# Minibinder variants against a DUF3862 domain-containing protein

The target is a DUF3862 domain-containing protein from Lacticaseibacillus pantheris.

Target sequence: MKTDRKNDITLDAYNKITTSTSYDDVNKQLGEPNSINESVFSGTTTLIAVYMNKDMTQFATITFTNNAVSSKTETNLK

Starting binder sequence: QYRFYLRPPEGDEPEVPLNEDAIQAGVDFLRANGRDEHADELPDAIRKSKYPKMYAVIVAKLAQAAEGLPEEAARQAANNVDYLLREIQ

Folding the sequences together gives this model.
């Protein structure tokens, strides 16, 4: 059974996500994302995960390259 | 190999305005990546869907994240919006 994210994500939790953190480890810290989009190009796997807080005005977007955080952005996290 | 997943939040969407700029960002992203039919479909598909506010954000964030990707990876991300369109209709 899928486990919903219990709490909204905070700016502090987002800031603690470091480059090269794995997808599973990010989800242990942030909970399950609302959306993922994964593709493979020339042996490289790119996964884009969107984590939305309940108010739908606060989000984090984390991009993984070969299962390692390669970039992150946030909007309105507190 | 492609993986796509949507998990709407629990309950009804909050009473915030539908973000029209987010929808337009998704349209522009699809069009820039050769997905003109999907770009044409996207606004109505989102507006008529069960979670239009969430889907608008998701497509805008996909577009933003794709800006940092190589051209072919961005094109594949845009192609994956087809799964979003099928899911929400």
């Amino acid at each position: 059974m899928k486990t919903d994210r219990k709490n909204d994500i905070t700016l502090d939790a987002y800031n603690k996500i470091t480059t090269s953190t794995s997808y599973d480890d990010v989800n242990k810290q942030l909970g399950e994302p609302n959306s993922i989009n994964e593709s493979v190009f020339s042996g490289t796997t790119t996964l884009i995960a969107v984590y939305m807080n309940k108010d739908m005005t606060q989000f984090a977007t984390i991009t993984f390259t070969n299962n390692a955080v390669s970039s992150k952005t946030e909007t309105n996290l507190k | 190999q492609y993986r796509f997943y949507l998990r709407p939040p629990e309950g009804d969407e909050p009473e915030v305005p539908l973000n029209e700029d987010a929808i337009q960002a998704g349209v522009d992203f699809l069009r820039a990546n050769g997905r003109d039919e999907h770009a044409d479909e996207l606004p109505d598909a989102i507006r008529k869907s069960k979670y239009p506010k969430m889907y608008a954000v998701i497509v805008a964030k996909l577009a933003q994240a794709a800006e940092g990707l190589p051209e072919e990876a961005a094109r594949q991300a845009a192609n994956n919006v087809d799964y979003l369109l099928r899911e929400i209709q």

All structures here are computer models of the target with the binder, and all binding outcomes are predictions drawn from them, not measurements.

## 1. Phe4→Leu

Phe4→Leu is likely a wash, so the starting design remains the parent. In the binder's first strand, Phe4 only grazes target Ile36 and Asn37, and leucine does the same. Elsewhere, binder Gln1 gains a backbone hydrogen bond to target Val40 while binder Gln76 loses its bond to that residue. Such light contact appears to need no aromatic ring.

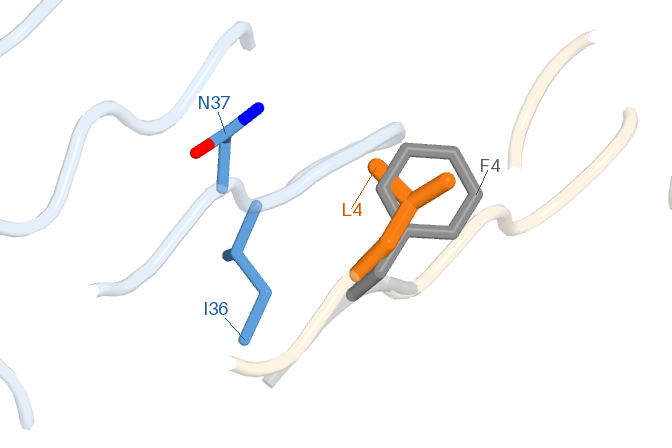
Phe4→Leu beside target Ile36 and Asn37, with the old side chain in gray, the new one in orange and target residues in blue. Dashes in these pictures mark polar contacts in a single prediction; the description keeps to bonds found in a majority of the models.

## 2. Leu6→Lys, Arg7→Ser, Pro9→Glu

Carrying Leu6→Lys, Arg7→Ser and Pro9→Glu, the binder is predicted to bind far more weakly than the parent, which is kept. In the parent's loop after the first strand, Leu6 brushes target Asn34 and Ser35, Arg7 forms a salt bridge with target Glu32 and hydrogen-bonds to Asn34, and Pro9 rests on target Met56. The variant cannot be placed reliably on the target, so its contacts are unknown and no single mutation can be blamed.

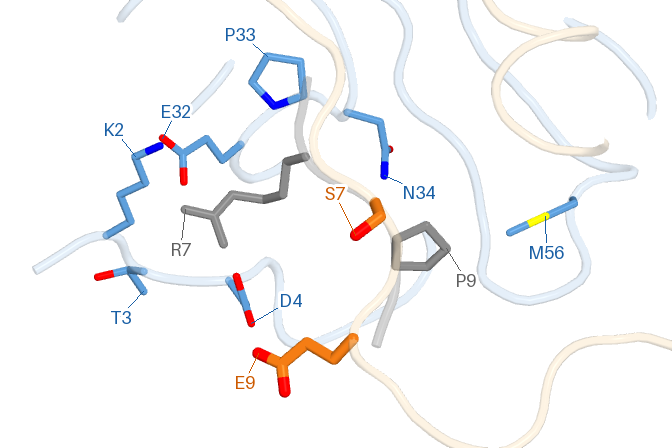
Arg7→Ser and Pro9→Glu, with the variant overlaid on the parent's pose, near target Glu32, Asn34 and Met56.

## 3. Ile58→Leu

The Ile58→Leu variant is modeled as a worse binder than the parent and is dropped. Ile58, in the binder's third helix, lies against target Ser35. Leucine keeps that contact and reaches target Val50, but binder Gln76 and Asn80 lose their hydrogen bonds to the target backbone at Val40 and Glu38. The different branching may shift how the helices sit on the target.

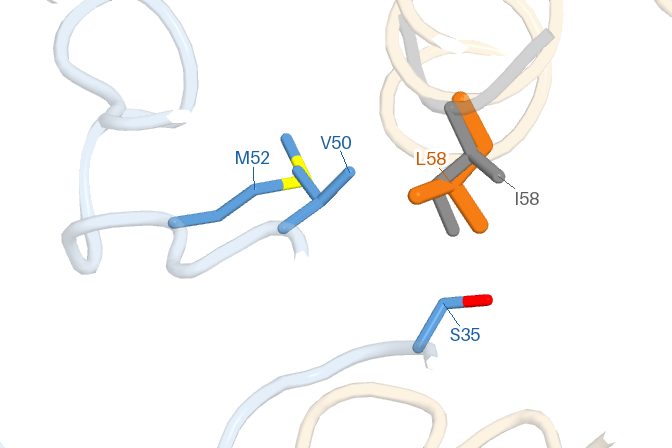
Ile58→Leu with target Ser35, Val50 and Met52.

## 4. Leu6→His

Leu6→His is likely a setback, and the parent stays. Where the loop leucine only skims target Asn34 and Ser35, histidine settles against Ser35. However, binder Arg7 loses a hydrogen bond to target Asn34, and binder Gln76 and Asn80 again let go of the target backbone. The closer local fit may come at the expense of these polar contacts.

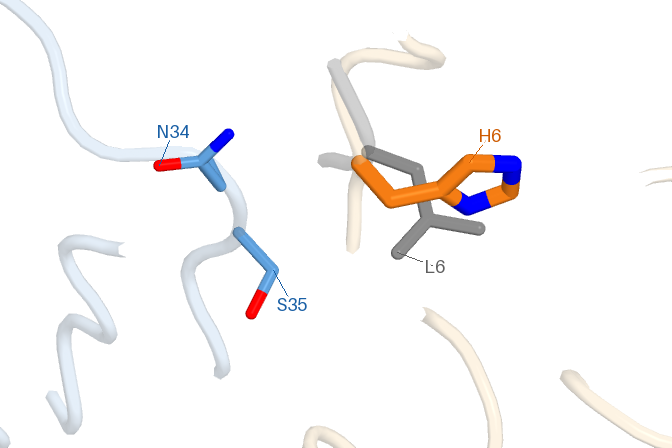
Leu6→His next to target Asn34 and Ser35.

## 5. Arg7→Pro

With Arg7→Pro, predicted binding improves, and this variant becomes the parent. Proline makes no lasting contact with the target, giving up arginine's salt bridge to target Glu32 and its hydrogen bonds to Asn34. Binder Arg3 and Tyr5 also lose their backbone pairing with target Glu38 and Ile36. In exchange, binder Ile58 and Lys61 in the third helix pack against target Met52 and Val50.

Proline restricts the backbone, so it may stiffen the loop and let the helix seat better on this hydrophobic patch. The contacts alone do not clearly explain the gain.

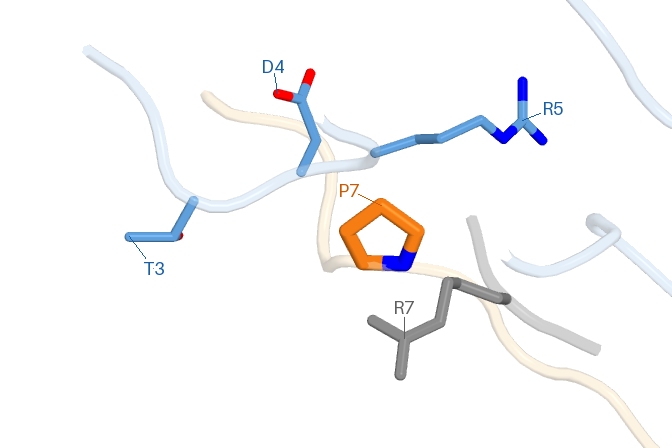
Arg7→Pro, with the old binder overlaid on the new pose, near target Thr3, Asp4 and Arg5.

## 6. Met54→Arg, Lys61→Gly, Gly68→Ala

The variant with Met54→Arg, Lys61→Gly and Gly68→Ala is predicted to bind better than the parent, and all three mutations are carried forward. All lie in the third helix. Arg54 keeps methionine's packing against target Met52 and Met56 and adds a hydrogen bond to the backbone of target Asn34. This suits arginine, which has a hydrocarbon stem and a polar tip.

Gly61 gives up lysine's packing on target Val50 and Phe59 and its hydrogen bond to Thr75. Ala68 lightly touches target Ser71, where glycine had no stable contact. Binder Arg3 and Tyr5 regain their backbone pairing with the target strand. Removing the long lysine may let the helix settle closer, but this variant cannot apportion the credit.

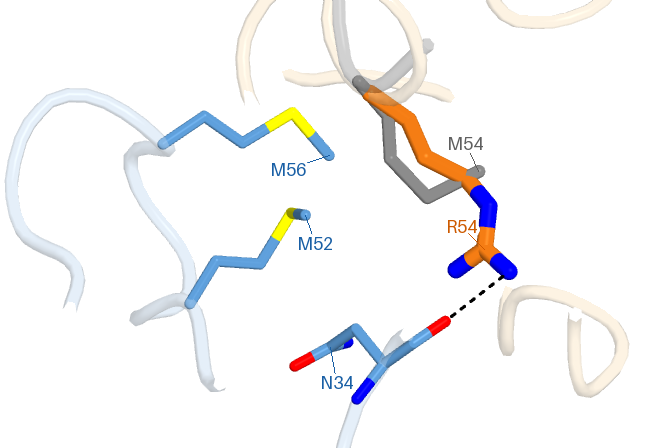
Met54→Arg with target Asn34, Met52 and Met56.

## 7. Asn80→Phe

Asn80→Phe is likely a step backward and is not kept. From the binder's fourth helix, Asn80 hydrogen-bonds to target Asn37 and the backbone of Glu38. Phenylalanine still lies against Asn37 but can make neither bond, and binder Gln64 also loses its bond to target Thr73. This polar stretch of the target seems to favor an amide over a hydrophobic ring.

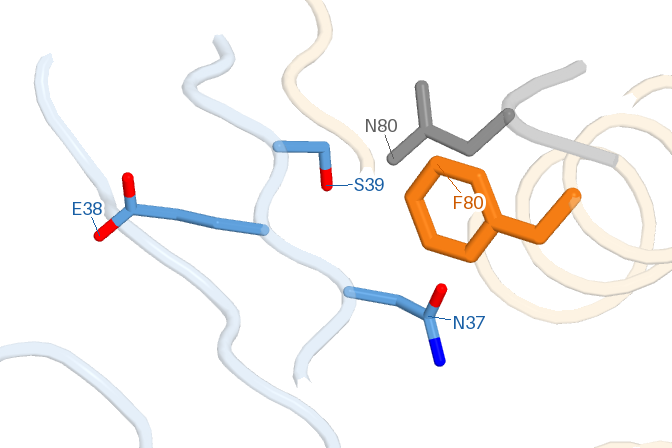
Asn80→Phe beside target Asn37, Glu38 and Ser39.

## 8. Gln1→Glu, Glu15→Lys, Asn80→Phe

Carrying Gln1→Glu, Glu15→Lys and Asn80→Phe, the binder is expected to bind less well, so the parent stands. At the binder's N-terminus, Glu1 turns a glancing contact into a backbone hydrogen bond with target Val40. Loop position 15 stays off the target with either charge. Phe80 spreads over target Asn37, Glu38 and Ser39, but again lacks asparagine's hydrogen bonds. Since Phe80 is unfavorable alone, it is the likeliest cause.

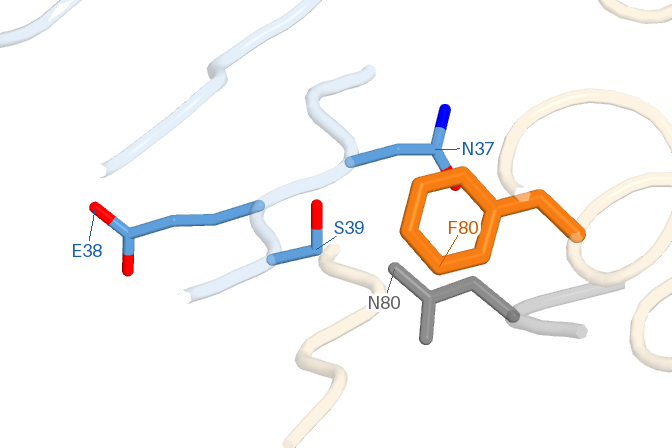
Asn80→Phe in the combined variant, with target Asn37, Glu38 and Ser39.

## 9. Glu10→Leu, Pro14→Glu, Val16→Tyr

The variant with Glu10→Leu, Pro14→Glu and Val16→Tyr is predicted to be a weaker binder than the parent and is set aside. In this binder loop, Leu10 loses glutamate's contact with target Thr3, and Glu14 loses proline's packing on target Asp55 and Met56. Tyr16 lies against target Lys54 and Asp55, whereas valine only brushed Asp55. Binder Arg54 also loses its hold on target Asn34 and Met56. Glutamate may be a poor neighbor for the acidic Asp55, though the mutations are not tested separately.

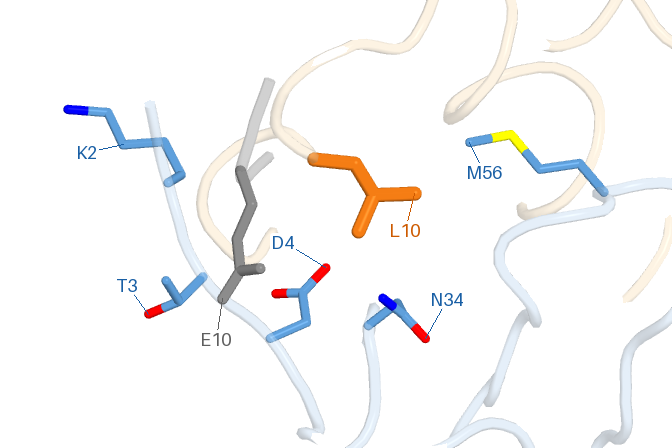
Glu10→Leu near target Lys2, Thr3, Asp4 and Asn34.

## 10. Phe4→Met, Glu10→Ser, Val57→Phe

Together, Phe4→Met, Glu10→Ser and Val57→Phe are likely a setback, leaving the parent in place. Met4 preserves the strand's contact with target Asn37. Ser10 trades target Thr3 for contact with Lys2 and a hydrogen bond to Asp4. In the third helix, Val57 fits against target Met52, Met56 and Phe59, whereas phenylalanine leaves Met52 and reaches Thr57. Binder Arg54 loses its bond to target Asn34. The ring may be too large for this hydrophobic patch, but its effect is not isolated.

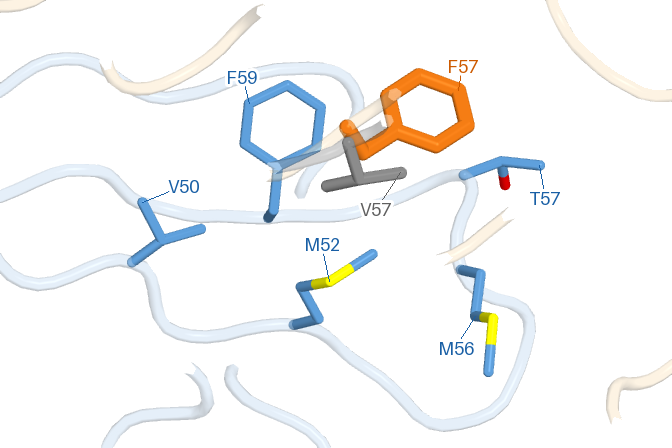
Val57→Phe among target Met52, Met56, Thr57 and Phe59.

## 11. Arg54→Leu

With Arg54→Leu, the binder's predicted binding falls below the parent's, so arginine stays. Leucine still packs against target Met52 and Met56 but cannot hydrogen-bond to the backbone of Asn34. Binder Pro14 also slips off target Asp55. Both leucine and the original methionine offer only packing here, which suggests that arginine's polar tip contributes to the parent's advantage.

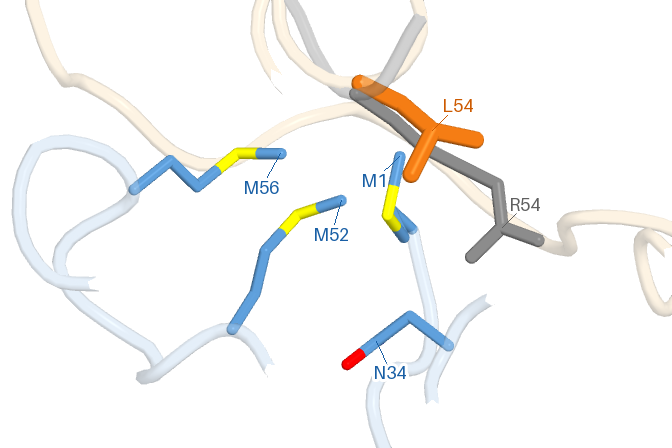
Arg54→Leu with target Asn34, Met52 and Met56.

## 12. Lys53→Asn, Ile58→Leu, Ala60→Ser

The variant with Lys53→Asn, Ile58→Leu and Ala60→Ser is modeled as a much worse binder than the parent and is dropped. Along the third helix, Asn53 contacts target Met56 more closely than lysine did, and Ser60, like alanine, only skims target Phe59. Leu58 loosens isoleucine's packing on target Ser35 and Met52, and binder Pro14 leaves target Asp55 and Met56. Leu58 was already unfavorable alone. Asparagine and serine, both relatively poor helix formers, may add to the cost.

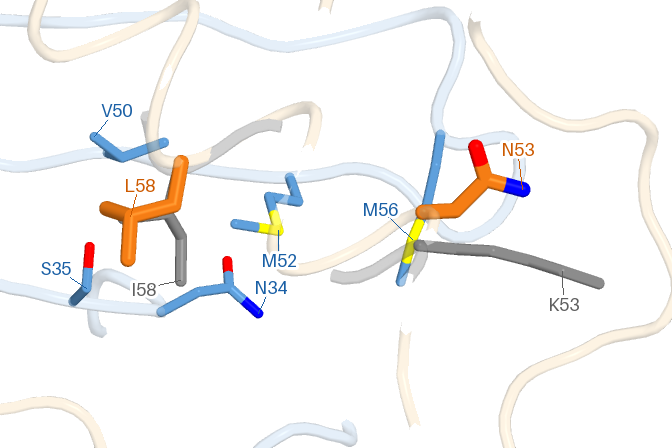
Ile58→Leu and Lys53→Asn near target Ser35, Val50, Met52 and Met56.

## 13. Ala65→Phe, Gln76→Ala, Ala77→Tyr

Ala65→Phe, Gln76→Ala and Ala77→Tyr are likely a large setback in combination, and none is kept. Ala65 in the third helix rests on target Ile48, and phenylalanine extends to Thr61 and Thr63 as well. In the fourth helix, Ala76 loses glutamine's slight contact with target Ser39, while Tyr77 packs on Ile48 and gives up alanine's backbone hydrogen bond to target Asn37. Binder Leu62 loses Asn37 too. The added rings may crowd the area around Ile48 and prop the helices away.

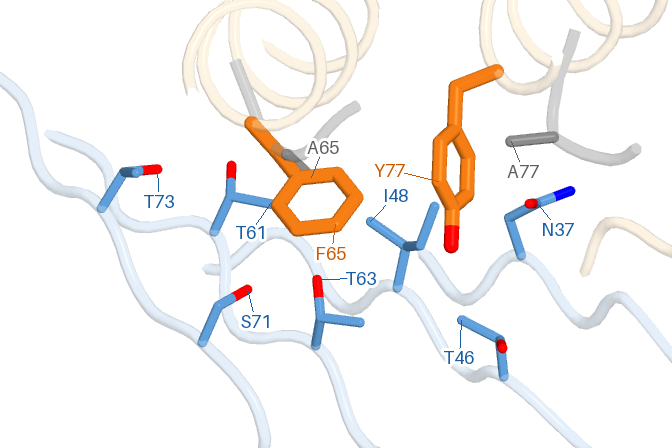
Ala65→Phe and Ala77→Tyr around target Asn37, Ile48, Thr61 and Thr63.

## 14. Leu62→Ile, Ala73→Gly, Ala77→Tyr

Carrying Leu62→Ile, Ala73→Gly and Ala77→Tyr, the binder is impaired in predicted binding, and the parent is retained. Leu62 in the third helix sits against target Asn37 and Ile48, which isoleucine only grazes. Position 73 stays marginal, brushing target Phe41 instead of Thr46. Tyr77 packs broadly and hydrogen-bonds to the target backbone at Asn37 and Thr46, but binder Asn80 loses its bond to target Glu38. Tyrosine's gains apparently do not offset the losses, which may include a helix weakened by glycine.

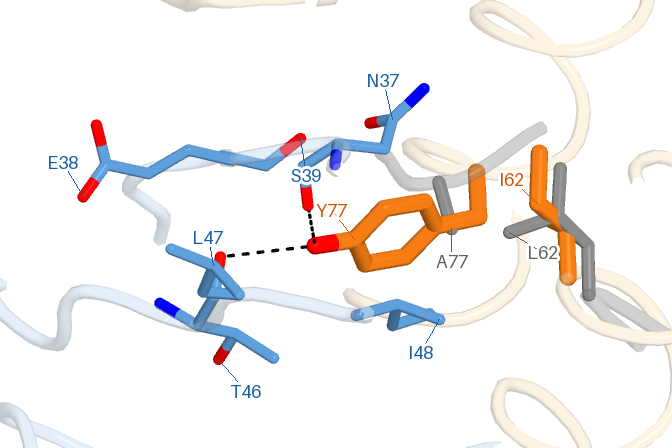
Ala77→Tyr and Leu62→Ile with target Asn37, Ser39, Thr46 and Ile48.

## 15. Tyr5→Asn, Gly61→Asn, Asn80→Arg

The variant with Tyr5→Asn, Gly61→Asn and Asn80→Arg is predicted to bind far worse than the parent and is discarded. Asn5 touches target Ser35 but loses tyrosine's packing and backbone pairing with Ile36, and binder Arg3 unpairs from target Glu38. Asn61 fills the space beside target Val50 and Phe59 and hydrogen-bonds to Thr61. Arg80 touches target Asn37 without asparagine's hydrogen bonds. The lost strand pairing and lost bonds at position 80 are both plausible causes.

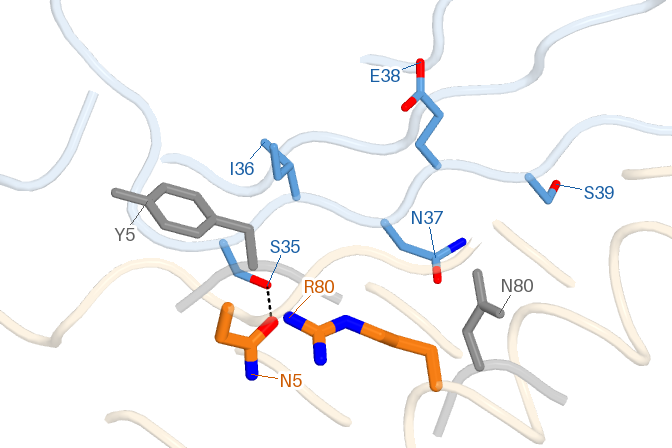
Tyr5→Asn and Asn80→Arg along target Ser35, Ile36, Asn37 and Glu38.

## 16. Ala65→Phe

Ala65→Phe alone is likely a major setback, so alanine stays. As in variant 13, the ring adds target Thr61 and Thr63 to alanine's contact with Ile48, while binder Leu62, Arg54 and Pro14 lose their packing on target Asn37, Met56 and Asp55, respectively. This mutation is therefore enough to produce a loss like the earlier one. The helix probably lies too close to the target's sheet here to accommodate a ring.

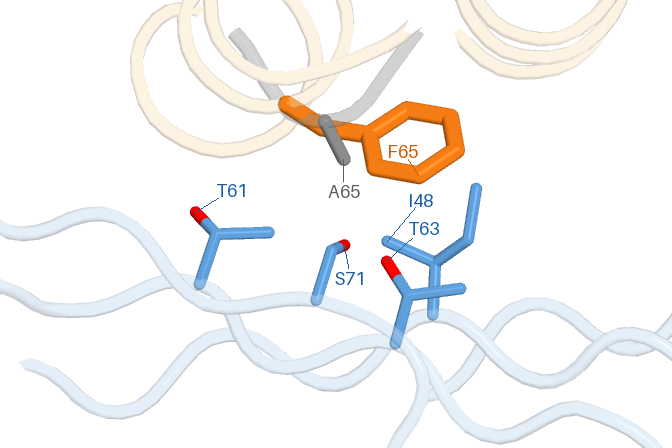
Ala65→Phe against target Ile48, Thr61 and Thr63.

## 17. Lys53→Arg, Gly61→Ala, Ala65→Arg

With Lys53→Arg, Gly61→Ala and Ala65→Arg, predicted binding is much weaker than the parent's, and the variant is dropped. Arg53, like lysine, only brushes target Met56. Ala61 packs on target Val50 and Phe59 more closely than glycine, and Arg65 keeps the contact with target Ile48 while adding a hydrogen bond to Thr63. Yet binder Leu62 again leaves target Asn37, and binder Gln64 loses its bond to target Thr73. The resemblance to Phe65 points to bulk at position 65, though Ala61 could contribute.

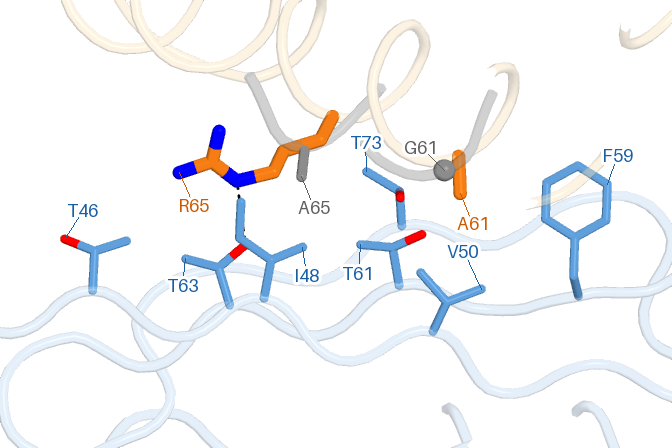
Ala65→Arg and Gly61→Ala with target Ile48, Val50, Phe59 and Thr63.

## 18. Leu69→Pro

The Leu69→Pro variant is expected to bind less well than the parent and is not kept. In the loop after the third helix, Leu69 lightly touches target Thr46, Ile48 and Thr63, whereas proline makes no lasting contact. Binder Gln64, Arg54 and Pro14 also lose contacts with target Thr73, Met56 and Asp55, respectively. Proline may distort this turn and shift the preceding helix.

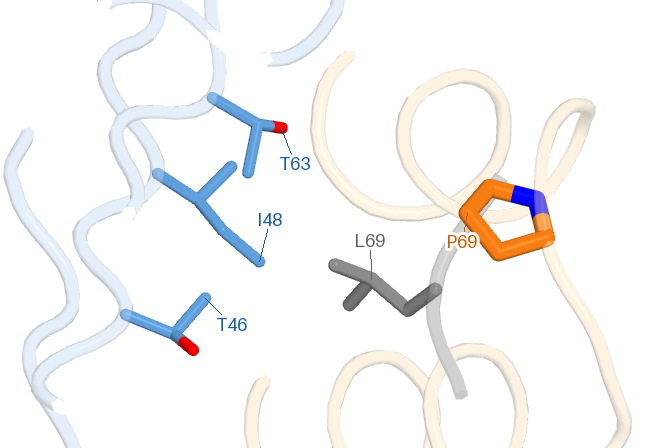
Leu69→Pro near target Thr46, Ile48 and Thr63.

## The final design

The best design is variant 6, which carries Arg7→Pro, Met54→Arg, Lys61→Gly and Gly68→Ala. It is predicted to bind far better than the starting design, with a confidently modeled interface.

Final binder sequence: QYRFYLPPPEGDEPEVPLNEDAIQAGVDFLRANGRDEHADELPDAIRKSKYPKRYAVIVAGLAQAAEALPEEAARQAANNVDYLLREIQ

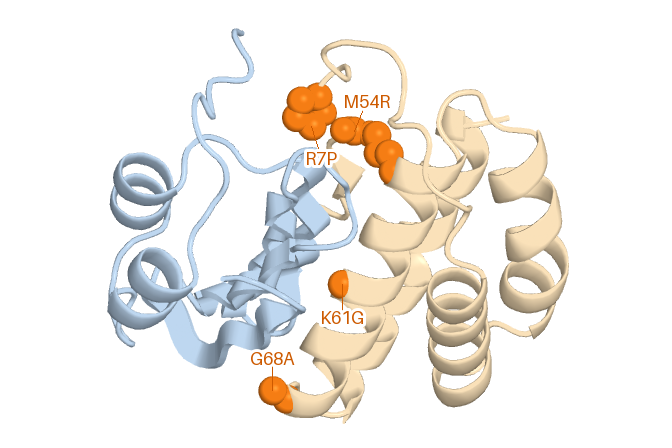
The whole final complex, with the target in pale blue, the binder in pale orange and side chains that differ from the start as orange spheres.

## What the predictions favor

The models favor a binder that pairs a strand with the target, through the backbones of binder Arg3 and Tyr5 and target Glu38 and Ile36, and lays a helix closely across the target's sheet. Along that helix, binder Val57, Ile58 and Leu62 provide medium-sized hydrophobic side chains for target Met52, Phe59 and Ile48. Position 65, facing target Ile48, is best left as alanine, and glycine works at position 61, although it is never tested alone.

Polar contacts border this packing. Binder position 54 favors arginine, which covers target Met52 and Met56 while bonding to Asn34. Position 80 favors asparagine for target Asn37 and Glu38, and binder Gln64 bonds to target Thr73 and Thr75. In the loops, proline is favored at binder position 7, and Pro14 rests on target Asp55 and Met56.

The predictions argue against bulk at binder position 65, leucine at 58, histidine at 6, proline at 69, and purely hydrophobic replacements at 54 or 80. Extra contact at a mutated residue often accompanies weaker predicted binding when established contacts are lost elsewhere.